Biochemist: The target is a bacterial GNAT-family acetyltransferase domain, with this sequence: MKSVFRTFEPSDLESLVALMKQLGYEHTMDSLAANVRRVKTREGEVFVAEVNGKVVGVISAIMDVRLAEGVSGEIVSLVVSDQARGLGLVLMAEAWLKQYTSNIRVRANVLRTEAHDFYEKQGYRLKKRQAVFQKEW

The starting design is an 89-residue minibinder: NEEEEALKKAKEEIQEAAELLEKRSGKLSPKQLKDAEEVLKEIQKAGKYGEFLASVLINLIQIDDPKKFKKELKLLKALIEVVKEREAQ

Predicted complex (target, then binder):
Amino acid sequence: MKSVFRTFEPSDLESLVALMKQLGYEHTMDSLAANVRRVKTREGEVFVAEVNGKVVGVISAIMDVRLAEGVSGEIVSLVVSDQARGLGLVLMAEAWLKQYTSNIRVRANVLRTEAHDFYEKQGYRLKKRQAVFQKEW
Amino acid sequence: NEEEEALKKAKEEIQEAAELLEKRSGKLSPKQLKDAEEVLKEIQKAGKYGEFLASVLINLIQIDDPKKFKKELKLLKALIEVVKEREAQ
């Protein structure tokens, strides 16, 4: 069963919505299309893994610019059915980000040890732990 | 072992990419064909990542839009560099 790794295309939307739903993320085709557009217009990209035309994994990456720290690349979403496809998607994101920066990070929930193990195998090292504070109105 | 299996799969996928490139060469511009052939040579040196890189090349060969082809070619070249760095570690 052969996976194809490539840049996201709009024709992937329906399959991506279905994948997201299976993994606990609710979207419409319109809401997801808008998010993809926002990622790309803000110095980001989206890559997919597909099998027989069906999306089985997705990754998004951005250029993160902060006043004090400068420019870093960041993997901001990785949604896959298995770890082997995660590797290919991470390689796609790294290749894209490497064209613009030498510094790549990912943030993972401290409770998701499988994600930590996965990224450590890819050469990432734990740098810090942060609290996330949120306000809604 | 896993490395021997990965190298075997790499050789098989590289052969498939080469055959596809030959079969579809009439649909590629001379520059596209030259670029794809150069990348294929680099992929032949990629060791255990050869299967992955060849699969990306197979997708590239099938892109009709010249702008999309150019974008994906640039990405594939960057992928080759990422893989080389991982192999060196």

Where do they meet?

Structural biologist: The binder's third and fourth helices lie against a target helix bearing Leu91, Met92, Ala95 and Trp96, and against neighboring strands bearing Phe5 and Phe47. Charged target residues, including Lys2, Glu45, Glu94 and Lys98, border this nonpolar patch. Every structure and outcome we discuss is computed, not measured.

Biochemist: What happens when the binder has Glu16 to Tyr and Leu75 to Phe?

Structural biologist: That variant is expected to be a much weaker binder than the start. Tyr16 gives up a salt bridge to target Lys2. Phe75 keeps leucine's contacts with target Phe47, Ala95 and Trp96 and adds Met92, but binder Lys71 and Lys74 lose their partners, target Glu45 and Gln99. The ring may crowd the interface, though this pair cannot separate the two mutations.

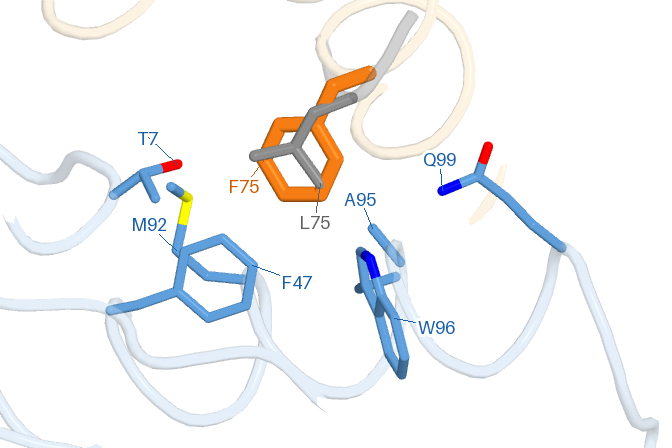
Binder Leu75 to Phe, with the old side chain gray, the new one orange, and target residues including Phe47, Met92, Ala95 and Trp96 blue. Only one of the repeated predictions is pictured each time, with dashes for its possible hydrogen bonds; the text counts only contacts that most of the models share.

Biochemist: And Glu13 to Ser, in the binder's first helix?

Structural biologist: It is predicted to be neutral. Glu13 forms a salt bridge with target Lys2, and the short, uncharged serine lets go. That pairing seems to contribute little, as is common for exposed charges.

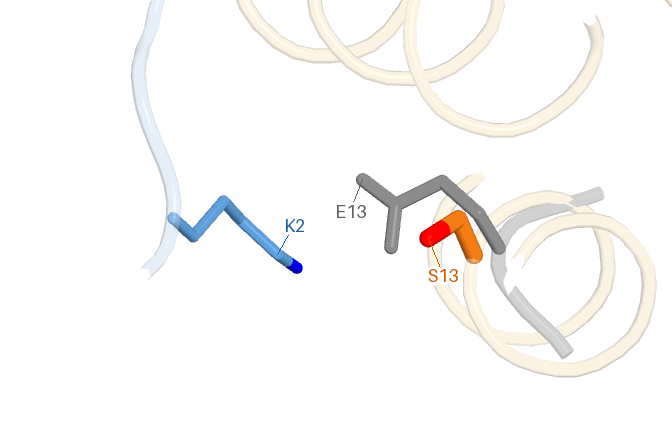
Binder Glu13 to Ser beside target Lys2.

Biochemist: Suppose Glu13 to Ser comes with Leu73 to Asn.

Structural biologist: Predicted binding is again about unchanged. The link to target Lys2 goes as before, and binder position 73 makes no lasting contact with the target as either residue.

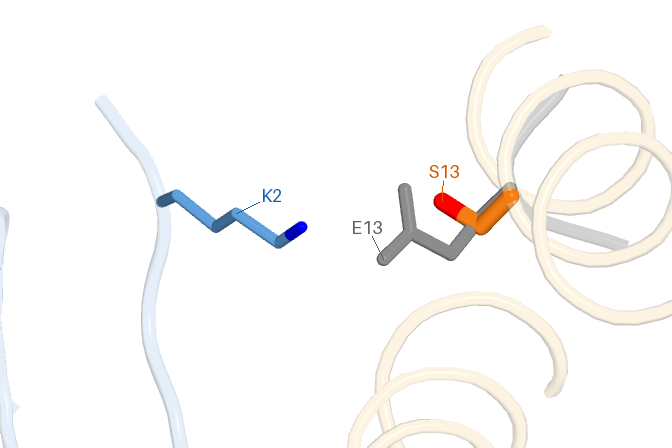
Binder Glu13 to Ser, with target Lys2.

Biochemist: What about Leu75 to Ala?

Structural biologist: It is predicted to be strongly deleterious. Leucine nestles among target Phe47, Ala95 and Trp96, whereas alanine only grazes Ala95, and binder Lys74 also loses target Gln99. A lone methyl group probably leaves this hydrophobic hollow unfilled.

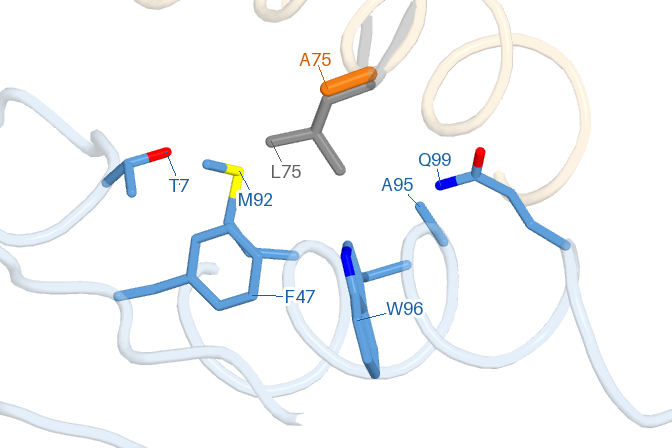
Binder Leu75 to Ala among target Phe47, Met92, Ala95 and Trp96.

Biochemist: How does Arg86 to Glu fare?

Structural biologist: It is predicted to weaken binding. Arg86, on the fourth helix, rests against target Leu91, hydrogen-bonds to Gln122 and forms a salt bridge with Glu94. Glutamate keeps none of this, and I suspect its negative charge is unwelcome near target Glu94.

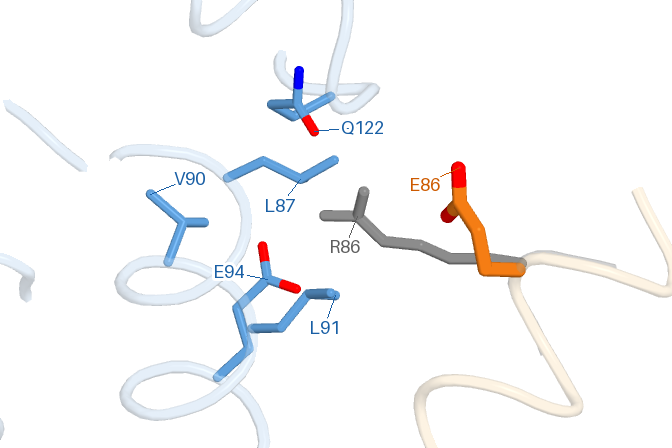
Binder Arg86 to Glu near target Leu91, Glu94 and Gln122.

Biochemist: And Lys74 to Glu, on the same helix?

Structural biologist: This reversal is predicted to be neutral. Lysine leans on target Gln99 and glutamate does not, so that contact appears dispensable. The starting sequence remains the best design so far.

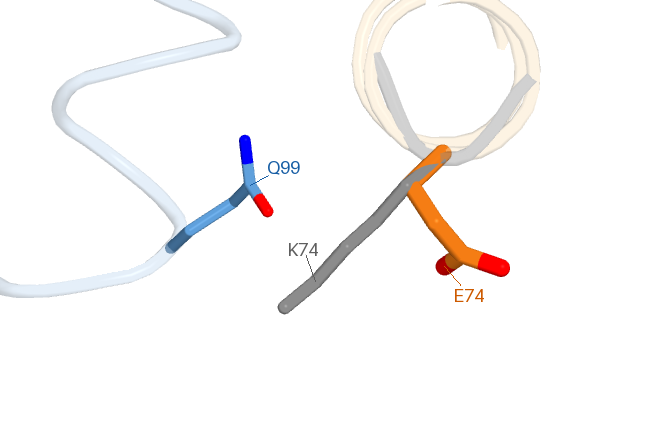
Binder Lys74 to Glu beside target Gln99.

Biochemist: What do Phe52 to Leu and Glu85 to Lys do together?

Structural biologist: The variant is expected to bind about as well as the start. In the third helix, Leu52 retains target Phe5 and Leu91 but loses Gly88 and Met92, while binder Val56 settles against Met92. Lys85 replaces a salt bridge to target Lys98 with neighboring like charges, and contacts with target Lys2, Arg6 and Thr7 drop away. Opposing effects could be cancelling.

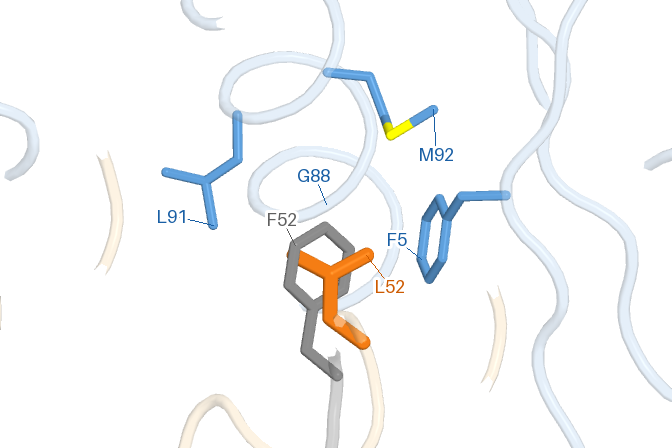
Binder Phe52 to Leu among target Phe5, Gly88, Leu91 and Met92.

Biochemist: What about Glu13 to Asp?

Structural biologist: Little change in binding is predicted. The shorter acid keeps the salt bridge to target Lys2 but lies less closely against it. As with serine, this position seems forgiving.

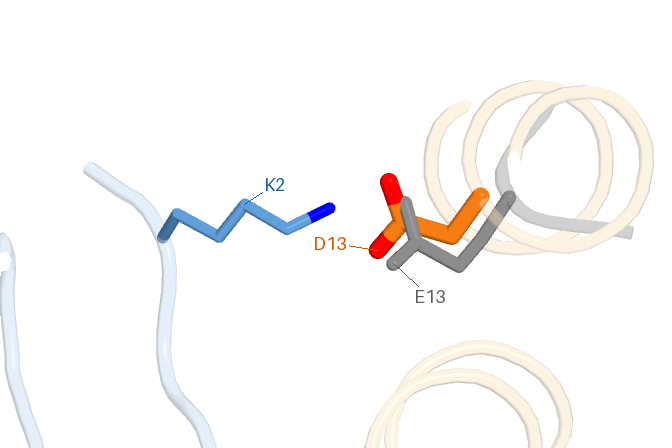
Binder Glu13 to Asp next to target Lys2.

Biochemist: And Val56 to Tyr with Glu72 to Gln?

Structural biologist: That pair is predicted to be deleterious. Val56 only brushes target Phe5 and Met92, and tyrosine makes fuller contact with Met92, but binder Asn59 loses target Arg6. Gln72 preserves the hydrogen bond to target Thr7. The ring may be too bulky, though neither mutation appears alone.

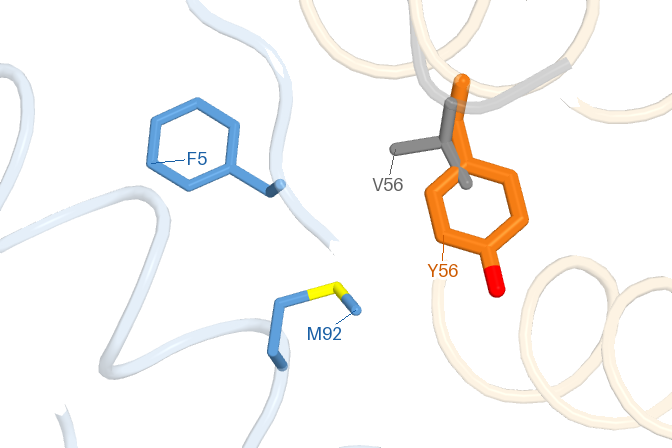
Binder Val56 to Tyr near target Phe5 and Met92.

Biochemist: How about Ile43 to Val with Ala78 to Tyr?

Structural biologist: This variant is expected to be a stronger binder, and it becomes the best design so far. Ala78, in the fourth helix, touches only target Ala95, while tyrosine extends to Lys98 and Gln99, whose long side chains offer a ring plenty of surface. Binder Glu13 and Asn59 lose some contact with target Lys2 and Arg6. Position 43, in the second helix, stays clear of the target, so tyrosine is the likelier cause, but that is unproven. Both mutations carry forward.

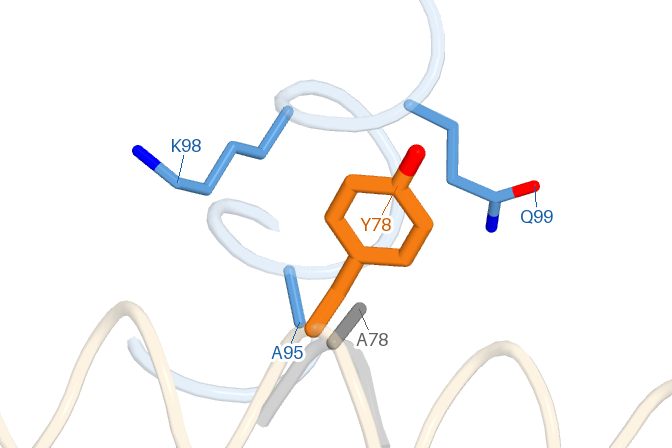
Binder Ala78 to Tyr with target Ala95, Lys98 and Gln99.

Biochemist: On that background, what does Lys9 to Arg do?

Structural biologist: It is predicted to be neutral. This first-helix position keeps its positive charge, and neither side chain engages the target consistently in this comparison.

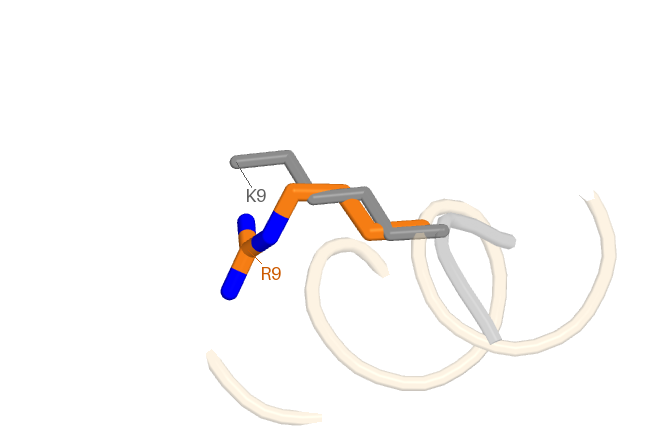
Binder Lys9 to Arg, with no target residue close enough to be drawn.

Biochemist: And Arg86 to Gln?

Structural biologist: Binding is predicted to stay about the same. Glutamine gives up the salt bridge to target Glu94 and the hydrogen bond to Gln122, merely skimming Leu91, Lys121 and Gln122. Although the backgrounds differ, this suggests that glutamate's predicted penalty comes more from its charge than from losing arginine's contacts.

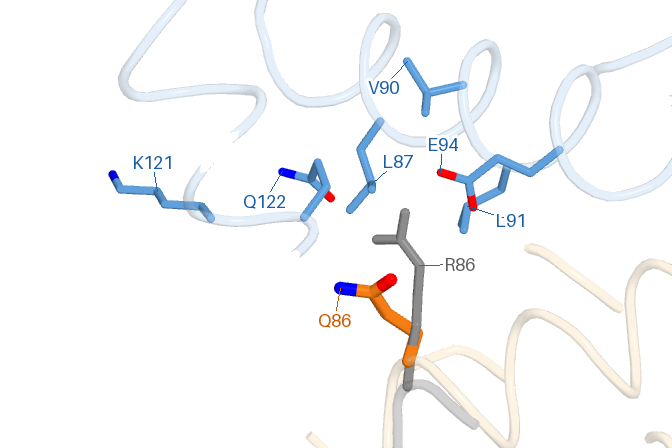
Binder Arg86 to Gln near target Leu91, Glu94, Lys121 and Gln122.

Biochemist: What does Leu75 to Phe do as a single mutation?

Structural biologist: It is predicted to weaken binding greatly against the best design so far. The ring again adds target Met92 to Phe47, Ala95 and Trp96, and binder Lys74 again loses target Gln99. Here the phenylalanine alone is responsible, perhaps because it fits the hollow poorly. Touching more residues need not mean fitting better.

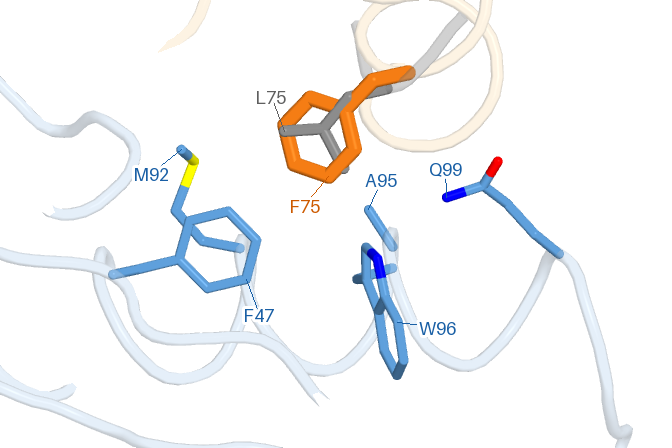
Binder Leu75 to Phe amid target Phe47, Met92, Ala95, Trp96 and Gln99.

Biochemist: And Phe52 to Leu as a single mutation?

Structural biologist: It is predicted to be beneficial, and joins Val43 and Tyr78 in the best design so far. Leucine keeps phenylalanine's contacts with target Phe5, Gly88, Leu91 and Met92. Around it, binder Tyr49 reaches target Leu87, Val56 meets Met92, and Ser55 hydrogen-bonds to the backbone of Phe5, although binder Glu13 loses its salt bridge. The smaller side chain may let the third helix sit closer. In the earlier pair, Lys85 or the different background may have masked this.

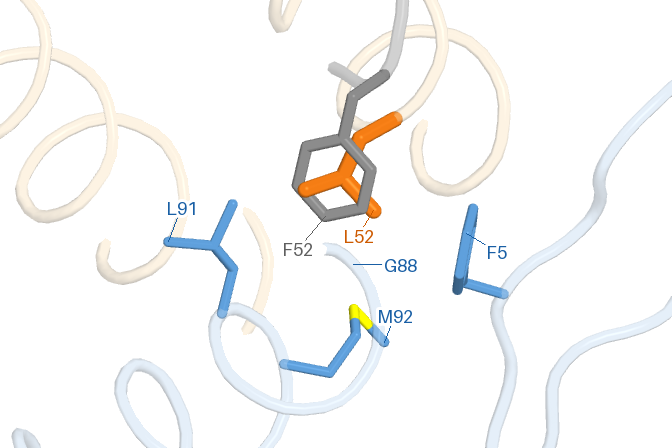
Binder Phe52 to Leu with target Phe5, Gly88, Leu91 and Met92.

Biochemist: What about Asn59 to Phe with Tyr78 to His?

Structural biologist: That is expected to be a far weaker binder than the best design so far. In that design, Asn59 hydrogen-bonds to the backbone of target Phe5, which a phenylalanine side chain cannot do, and the ring lies against Arg6 instead. Binder Ser55 loses its backbone bond too, and Leu52 loses target Met92, though links to target Lys2 and Thr7 return. His78 keeps tyrosine's partners. I suspect the lost backbone bonds, but cannot clear histidine.

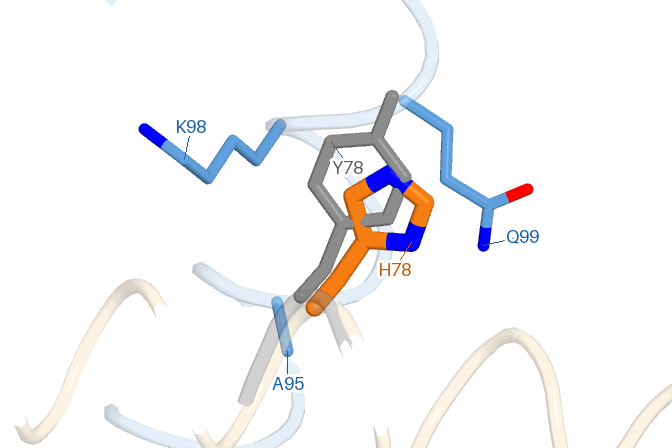
Binder Tyr78 to His with target Ala95, Lys98 and Gln99.

Biochemist: And Leu75 to Met?

Structural biologist: It is predicted to be deleterious. Methionine keeps target Phe47, Ala95 and Trp96 and adds Met92, so the contacts alone do not explain the drop. Taken with alanine and phenylalanine, it suggests that the hollow prefers leucine's size and branched shape.

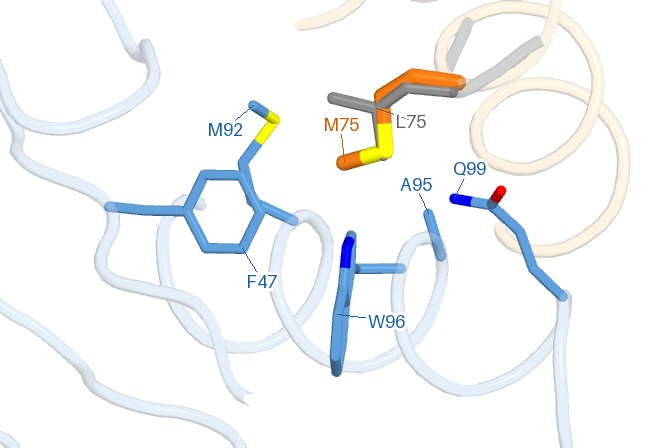
Binder Leu75 to Met among target Phe47, Met92, Ala95 and Trp96.

Biochemist: Which design is best overall?

Structural biologist: The one carrying Ile43 to Val, Phe52 to Leu and Ala78 to Tyr. It is expected to be a stronger binder than the start, and its interface is predicted with confidence. Its sequence is: NEEEEALKKAKEEIQEAAELLEKRSGKLSPKQLKDAEEVLKEVQKAGKYGELLASVLINLIQIDDPKKFKKELKLLKYLIEVVKEREAQ

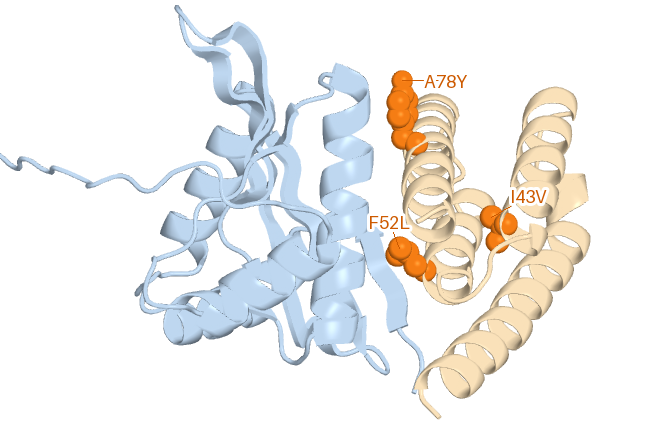
The whole final complex, with the target pale blue, the binder pale orange, and side chains that differ from the start as orange spheres.

Biochemist: So what does this target want from a binder?

Structural biologist: The predictions favor a closely fitted nonpolar center. That means leucine at binder position 75, against target Phe47, Ala95 and Trp96, and leucine at 52, against target Phe5, Leu91 and Met92. Binder Leu79 and Val82 complete that surface, though neither is varied. Tyrosine at 78, reaching target Lys98 and Gln99, looks favorable, with the caveat that it arrives alongside Val43. Small polar residues at binder positions 55 and 59 suit the backbone of target Phe5.

The edges are more tolerant, with binder positions 9, 13 and 74 accepting the substitutions tried and 86 taking arginine or glutamine. The predictions argue against alanine, phenylalanine or methionine at 75, against an acid at 86 near target Glu94 and, more tentatively, against bulky rings at 56 and 59.